# Mutational analysis of a nanobody against an ARMC9 CTLH-like domain-containing protein

The target was the ARMC9 CTLH-like domain-containing protein from Mesangiospermae.

Target sequence, possibly a single domain: MVLITTFSKLEVSILRYYIVQAVQFGRKDKLTEFFGIYGNDLLQSGQDWTPWFAIPYLKNPSLDPQFRVYFSREWFDALHLSFRNFLSEIFNGTHILQQKLCLMF

Starting nanobody sequence, numbered sequentially: QVQLQESGGGLVQAGGSLRLSCAASGRAFGKYIFGWYRQAPGKERELVATITPGFRTIYADSVRGRFTIARDNAKNTVYLQMNSLNPEDTAVYYCNAFGEEDDDDTSRAYWGQGTQVTVSS

Predicted structure:
């Protein structure tokens, strides 16, 4: 089902965004705490989260070829577009609510 | 640059226990995240357990409460204690290390050769 698949991909992307923001704001402590509480649940999501568990221990994940895309504006803009499109599917084109929620980005 | 060698696999009856060991070479043992993966015939490789440099552990639901991962930084060794084994645990078990070298920013995965665990009913 397209909507269910779209939600799963969006959830993964939002979680990755949280991880990236925590790195950029110097909150390695928040990441180790987050993975300690939710790591098991992340593993059950069907995505390979193992490389992401290592991020708090990497010197410069923004320079690592595996992760640097997630620190880019292009990736954020793609996430923003994906979130907007998801809202359009849920609200059947209710433009005003969709627009307000997208501004949260 | 990291070499991993598993040992401790074998044949065991259901309900039994095994302890796997993974000897690691290299200077950065304490900085790597380690894990145990397994692959049963015809199935995809799956994560069993992982342990961070800070000794935080994460387990797959299928093994939680039965398996324990540990690391001994002094011996450069990672362990997987497997208790209450059942036939569904039969697989090749692989040690994995993930991290970066001191002199570059590229993270890499390193894999051992695997050790067979067979649980008879």
């Amino acid at each position: 089902m397209v909507l269910i698949t779209t939600f799963s991909k969006l959830e993964v992307s939002i979680l990755r965004y949280y991880i990236v923001q925590a790195v950029q704001f110097g909150r390695k402590d928040k990441l180790t705490e987050f993975f300690g509480i939710y790591g098991n649940d992340l593993l059950q999501s069907g995505q390979d989260w193992t490389p992401w568990f290592a991020i708090p221990y990497l010197k410069n994940p923004s320079l690592d070829p595996q992760f640097r895309v997630y620190f880019s504006r292009e990736w954020f803009d793609a996430l923003h577009l994906s979130f907007r499109n998801f809202l359009s599917e849920i609200f059947n084109g209710t433009h005003i609510l969709q627009q307000k929620l997208c501004l949260m980005f | 640059q990291v070499q991993l060698q598993e040992s401790g696999g074998g044949l065991v009856q259901a309900g039994g226990s095994l302890r796997l060991s993974c000897a690691a070479s290299g200077r950065a043992f304490g900085k790597y995240i380690f894990g145990w993966y397994r692959q049963a015939p015809g199935k995809e490789r799956e994560l069993v357990a992982t342990i961070t440099p800070g000794f935080r552990t994460i387990y797959a639901d299928s093994v939680r409460g039965r398996f324990t991962i540990a690391r001994d930084n002094a011996k450069n060794t990672v362990y997987l204690q497997m208790n209450s084994l059942n036939p569904e645990d039969t697989a090749v078990y692989y040690c994995n290390a993930f991290g970066e070298e001191d002199d570059d920013d590229t993270s890499r995965a390193y894999w051992g050769q695997g050790t067979q665990v067979t649980v008879s009913s």

All structures and effects on binding were computed rather than measured.

## 1. Serine 107 to methionine

Mutating serine 107 to methionine in the nanobody's CDR3 gave a design predicted to bind far more weakly, and the parent sequence was retained. Ser107 had rested against target Leu58 and hydrogen-bonded to target Asp64 through both backbone and side chain. Methionine lacks the hydroxyl, but the mutant could not be placed reliably on the target, so the cause remained uncertain.

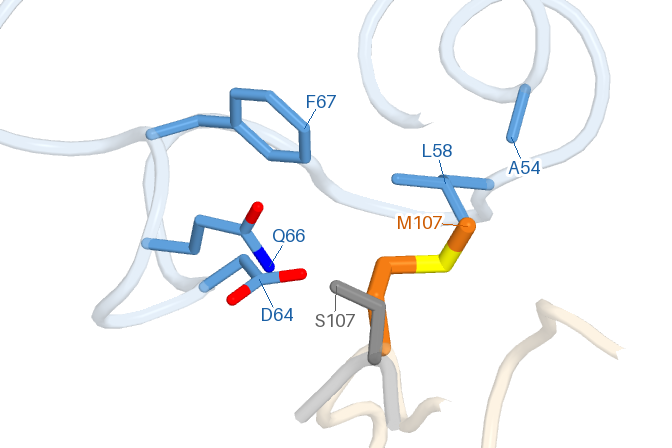
Serine 107 (gray) to methionine (orange), overlaid on the parent pose, with target Leu58, Asp64 and Gln66 in blue. Dashes in these pictures mark polar contacts in a single prediction; the discussion ignores those that don't recur across predictions.

## 2. Isoleucine 58 and threonine 106

With isoleucine 58 to phenylalanine in CDR2 and threonine 106 to phenylalanine in CDR3, the nanobody was predicted to bind much more weakly. Neither mutation was kept. Ile58 had lain against target Gly39, Asn40, Leu43 and Phe53, and Thr106 against target Pro65. Both mutations added bulk, but no dependable complex emerged to show whether either ring fitted.

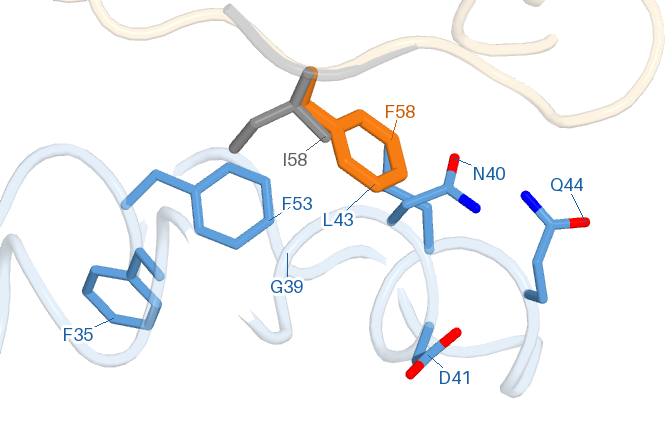
Isoleucine 58 to phenylalanine, overlaid on the parent pose near target Phe35, Gly39, Leu43 and Phe53.

## 3. Tyrosine 59 and aspartate 105

This design combined tyrosine 59 to serine in CDR2 with aspartate 105 to tyrosine in CDR3. It was predicted to bind more tightly and became the parent sequence. Residue 59 only grazed the target before and after. Asp105 had touched target Leu63, whereas Tyr105 also reached target Lys59 and Asn60. The ring's broader packing plausibly outweighed the loss of the salt bridge between binder Glu100 and target Lys59, although neither mutation was tested alone.

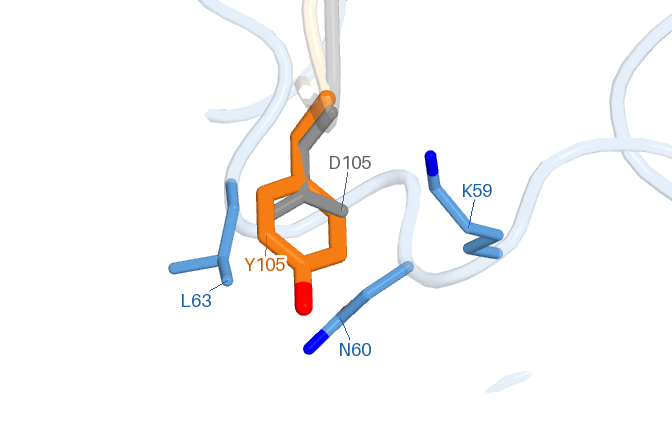
Aspartate 105 to tyrosine, with target Lys59, Asn60 and Leu63.

## 4. Threonine 52, glutamate 100 and tyrosine 105

Threonine 52 to leucine in CDR2, with glutamate 100 to tyrosine and tyrosine 105 to tryptophan in CDR3, made predicted binding far weaker, and the design was dropped. Thr52 had contacted target Tyr57, while Glu100 and Tyr105 had both engaged the target loop around Lys59. Larger side chains may have disturbed these contacts, but the mutant's position was uncertain.

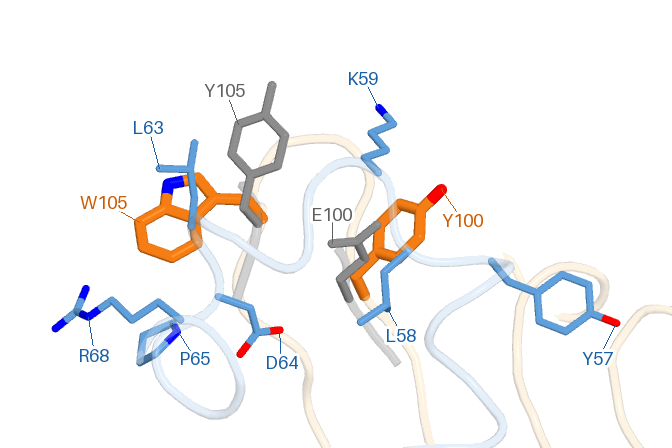
Glutamate 100 to tyrosine and tyrosine 105 to tryptophan, with target Tyr57, Leu58, Lys59 and Leu63.

## 5. Threonine 52, serine 59 and serine 107

A design carrying threonine 52 to serine, serine 59 to lysine and serine 107 to asparagine was predicted to bind far more weakly and was discarded. No clear binding mode emerged. Since Ser59 had scarcely met the target, likelier causes were the methyl group lost beside target Tyr57 or the removal of the Ser107 hydroxyl, which had bonded to target Asp64 and Gln66.

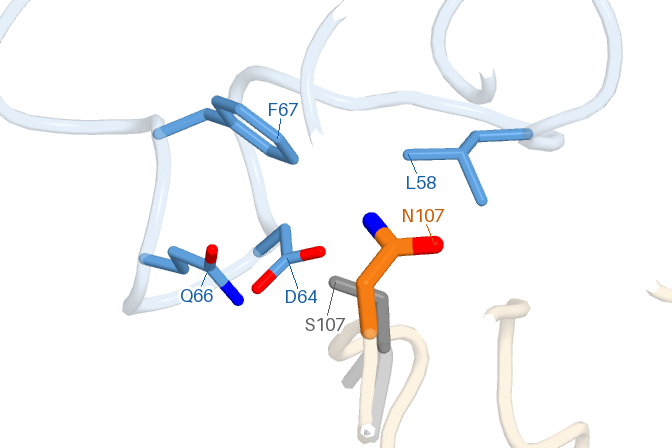
Serine 107 to asparagine, overlaid on the parent pose near target Leu58, Asp64 and Gln66.

## 6. Glutamate 101, aspartate 104 and tyrosine 105

CDR3 received glutamate 101 to leucine, aspartate 104 to asparagine and tyrosine 105 to phenylalanine. Predicted binding weakened sharply, and the parent sequence stood. Glu101 and Asp104 had bonded to target Lys59 through their backbones, so their side chains may have mattered through loop shape or negative charge near the lysine. Without a reliable structure, the missing Tyr105 hydroxyl could not be excluded either.

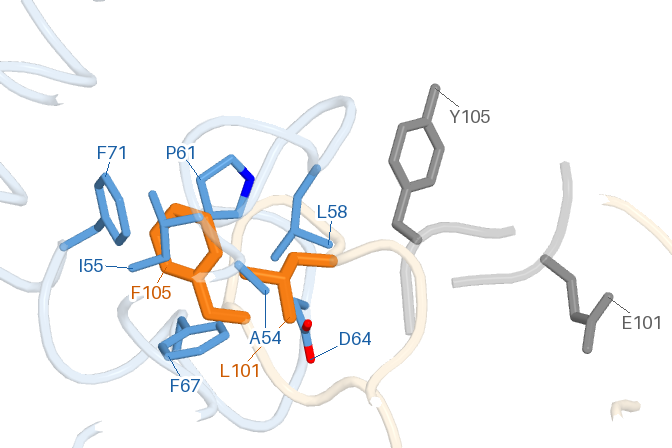
Tyrosine 105 to phenylalanine and glutamate 101 to leucine, overlaid on the parent pose with target Leu58, Pro61 and Asp64.

## 7. Proline 53, phenylalanine 98 and glutamate 100

Proline 53 to methionine in CDR2 accompanied phenylalanine 98 to threonine and glutamate 100 to tryptophan in CDR3. The design was predicted to bind much more weakly and was not kept. Pro53 had leaned on target Tyr57, Phe98 had covered target Pro51 and Ala54, and Glu100 had bonded to the backbone of target Lys59. Any of these contacts could have suffered, as the mutant found no convincing placement.

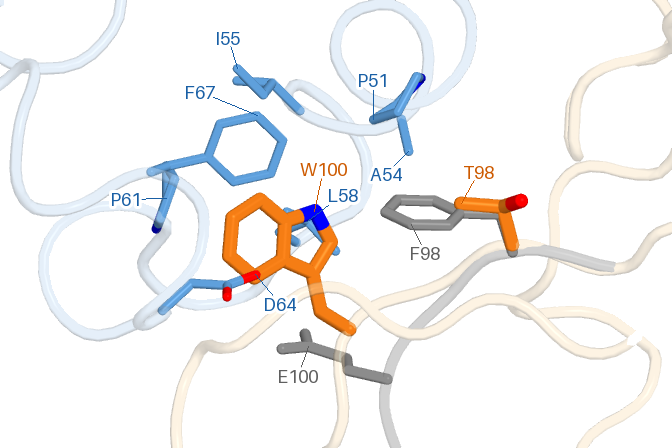
Glutamate 100 to tryptophan and phenylalanine 98 to threonine, overlaid on the parent pose with target Pro51, Ala54 and Leu58.

## 8. Isoleucine 58, phenylalanine 98 and aspartate 103

Together, isoleucine 58 to tyrosine, phenylalanine 98 to methionine and aspartate 103 to asparagine yielded a nanobody predicted to bind far more weakly, which was set aside. Its complex was too uncertain to interpret. Asp103 in CDR3 had only brushed target Lys59, so the changes to the hydrophobic packing residues 58 and 98 seemed the more probable causes.

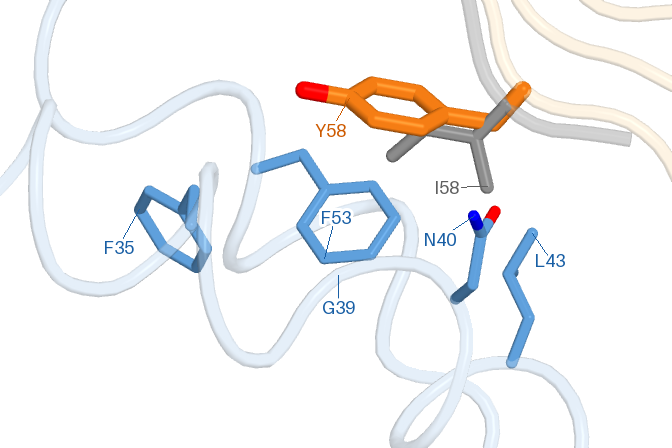
Isoleucine 58 to tyrosine, overlaid on the parent pose near target Phe35, Leu43 and Phe53.

## 9. Isoleucine 58 to phenylalanine

With isoleucine 58 to phenylalanine alone, the nanobody was predicted to bind more tightly, and it became the parent sequence. Phe58 preserved the contacts with target Gly39, Asn40, Leu43 and Phe53 and added target Phe35, suggesting that a ring filled this largely nonpolar helical surface better. Binder Glu100 also regained its salt bridge to target Lys59. The loss in design 2 therefore probably reflected Phe106 or the earlier sequence background.

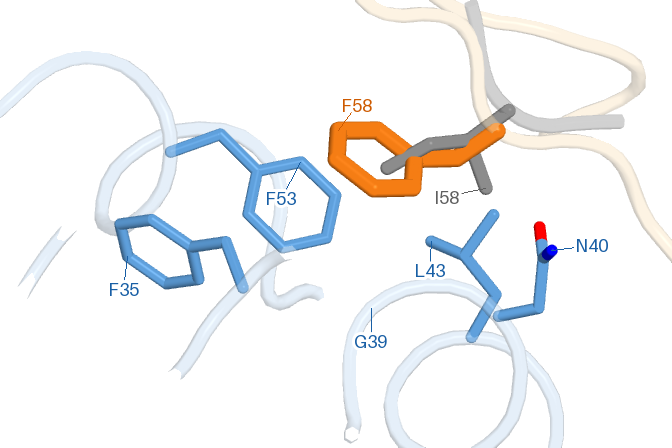
Isoleucine 58 to phenylalanine, with target Phe35, Gly39, Asn40, Leu43 and Phe53.

## 10. Phenylalanine 98 to leucine

The single mutation of phenylalanine 98 to leucine greatly weakened predicted binding and was rejected. Although also hydrophobic, leucine may have covered target Pro51 and Ala54 less well than the flat ring had. No trustworthy model of its contacts was obtained.

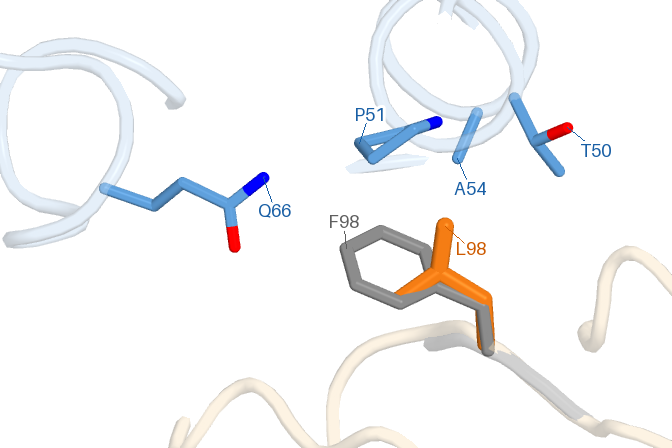
Phenylalanine 98 to leucine, overlaid on the parent pose near target Pro51 and Ala54.

## 11. Isoleucine 33, glycine 54 and asparagine 96

Each CDR received a mutation: isoleucine 33 to valine, glycine 54 to glutamate and asparagine 96 to tyrosine. The design was predicted to bind more tightly and replaced the parent sequence. In CDR1, Val33 retained contact with target Ala54 and Tyr57 but lost Phe53. In CDR2, where glycine had hardly reached target Tyr57, Glu54 lay against it and formed a salt bridge with target Lys28. In CDR3, Tyr96 met target Thr50, whereas asparagine had made no lasting contact. Binder Ser107 also gained packing against target Leu58 and a backbone hydrogen bond to target Gln66. The new charge pair and added packing probably helped, but their contributions could not be separated.

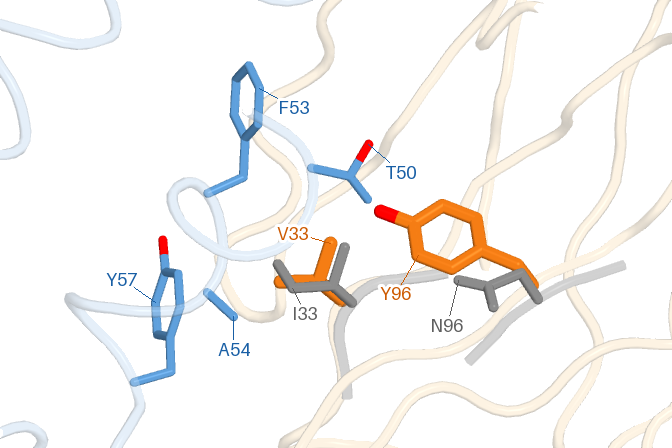
Isoleucine 33 to valine and asparagine 96 to tyrosine, with target Thr50, Phe53, Ala54 and Tyr57.

## 12. Glutamate 54, threonine 106 and serine 107

Glutamate 54 to aspartate, threonine 106 to valine and serine 107 to methionine left predicted binding essentially unchanged, so the parent sequence was retained. The shorter Asp54 lost the salt bridge to target Lys28 but hydrogen-bonded to target Tyr57, and Val106 only skimmed target Pro65. Met107 gave up the side-chain bonds to target Asp64 and Gln66, kept the backbone bonds, and extended to target Pro51 and Phe67. Gains and losses apparently cancelled.

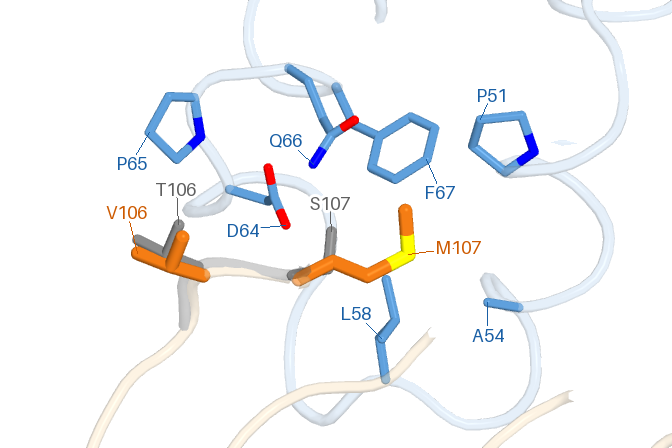
Serine 107 to methionine and threonine 106 to valine, with target Pro51, Asp64, Pro65 and Phe67.

## 13. Phenylalanine 98, tyrosine 105 and threonine 106

After phenylalanine 98 to leucine, tyrosine 105 to histidine and threonine 106 to leucine, the nanobody was predicted to bind far more weakly and was discarded. Leu98 lost contact with target Gln66, while His105 and Leu106 made only glancing contact with the target loop. The backbone bonds from binder Glu101 and Asp102 to target Lys59 also disappeared, suggesting a general loosening of CDR3.

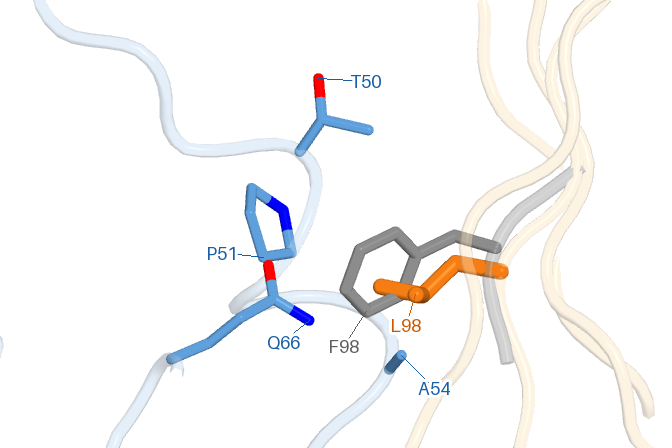
Phenylalanine 98 to leucine, with target Thr50, Pro51, Ala54 and Gln66.

## 14. Phenylalanine 98 and serine 107

Pairing phenylalanine 98 to leucine with serine 107 to methionine gave a design predicted to bind about as tightly as the parent sequence, which stayed in place. Leu98 lost target Pro51 and Gln66 and gained target Thr50, while Met107 spread over target Pro51, Ala54, Leu58 and Phe67. Methionine may have filled space vacated by the ring, which would explain why leucine was tolerated here but not in designs 10 and 13.

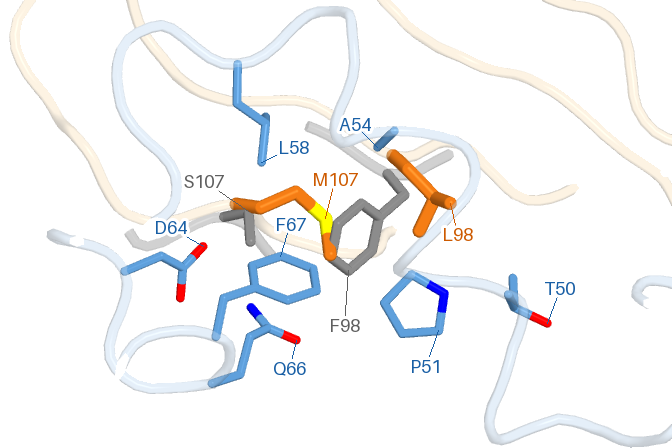
Serine 107 to methionine and phenylalanine 98 to leucine, with target Thr50, Pro51, Ala54 and Phe67.

## 15. Arginine 56, glutamate 100 and tyrosine 105

Arginine 56 to methionine in CDR2 was combined with glutamate 100 to tyrosine and tyrosine 105 to glycine. The result was predicted to bind more weakly and was not kept. Met56 replaced a hydrogen bond to the backbone of target Thr32 with simple packing. Tyr100 reached target Tyr57 but lost the hydrogen bond and salt bridge to target Lys59, and Gly105 offered no side chain to that loop. Binder residues 101, 102 and 104 also lost their backbone bonds to Lys59, so a weaker hold on this lysine was a likely cause.

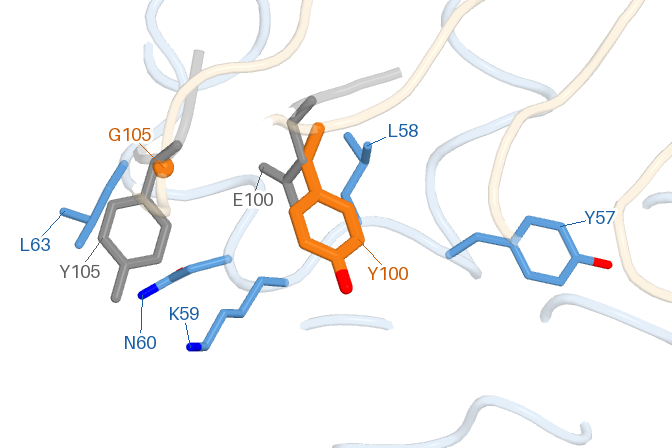
Glutamate 100 to tyrosine and tyrosine 105 to glycine, with target Tyr57, Lys59, Asn60 and Leu63.

## 16. Threonine 106 and serine 107

The design with threonine 106 to valine and serine 107 to methionine was predicted to bind much more weakly and was dropped. It removed the hydroxyls beside target Asp64, Pro65 and Gln66 and could not be positioned reliably. Yet design 12 had tolerated both mutations and differed only in carrying Asp54. The contacts did not explain this contrast.

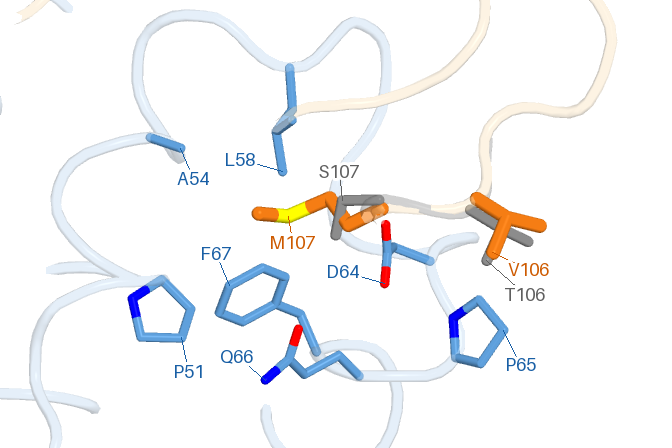
Serine 107 to methionine and threonine 106 to valine, overlaid on the parent pose near target Asp64, Pro65 and Gln66.

## 17. Glutamate 54 and tyrosine 105

Glutamate 54 to valine and tyrosine 105 to tryptophan produced a nanobody predicted to bind more weakly, and neither was retained. Val54 still touched target Tyr57 but could not pair with target Lys28. Trp105 met the same target residues as tyrosine, but binder Glu101 and Asp104 lost their bonds to target Lys59, and binder Thr106 left target Pro65. The missing charge, a loop displaced by the larger ring, or both could have been responsible.

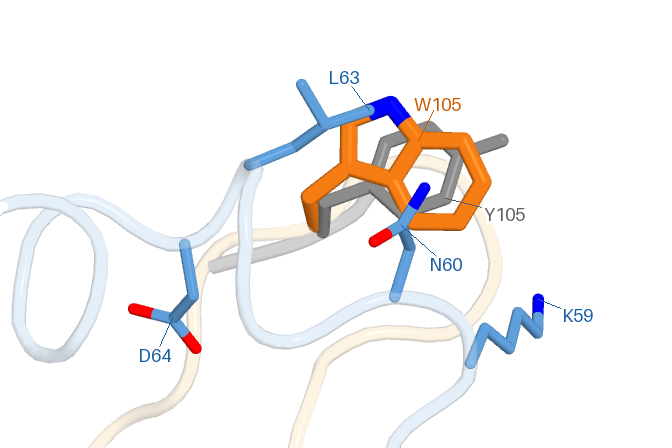
Tyrosine 105 to tryptophan, with target Lys59, Asn60, Leu63 and Asp64.

## The final sequence and the target's preferences

Design 11 was the best overall and was predicted to bind far more tightly than the starting nanobody. It carried Ser59 and Tyr105 from design 3, Phe58 from design 9, and its own Val33, Glu54 and Tyr96.

Final sequence: QVQLQESGGGLVQAGGSLRLSCAASGRAFGKYVFGWYRQAPGKERELVATITPEFRTFSADSVRGRFTIARDNAKNTVYLQMNSLNPEDTAVYYCYAFGEEDDDYTSRAYWGQGTQVTVSS

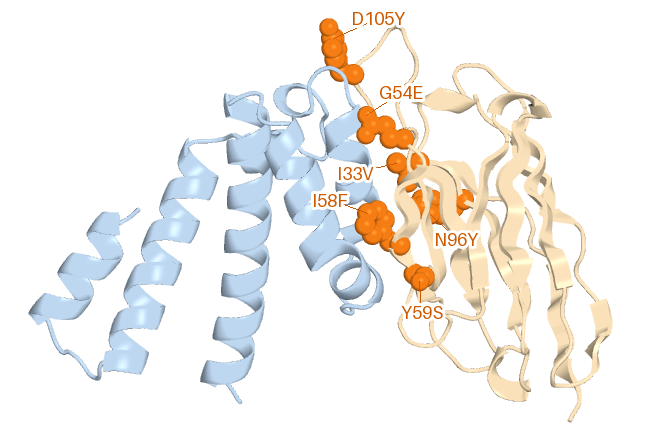
The final complex, with the target in pale blue, the nanobody in pale orange and the mutated side chains as orange spheres.

Against the target's helices, the predictions favored aromatic packing: binder Phe58, the only individually isolated improvement, on target Phe35, Gly39 and Phe53, and binder Phe98 on target Pro51 and Ala54. Compact binder residues at 33, 52 and 53 met target Tyr57. Binder Glu54, long enough to reach target Lys28, and Tyr96, against target Thr50, were favored as part of a group.

Along the target's loop, the predictions favored an acidic CDR3 that held target Lys59 through Glu100 and the backbone of residues 101, 102 and 104. They also favored tyrosine at binder position 105, threonine at 106 and a small hydroxyl-bearing side chain at 107 for target Asp64 and Gln66. Methionine at 107 was at best neutral. The changes to avoid were those that loosened the hold on target Lys59 or removed the binder's Phe98 ring without replacing its packing. Because most mutations were made in combination, these preferences were firmer for groups of residues than for single positions.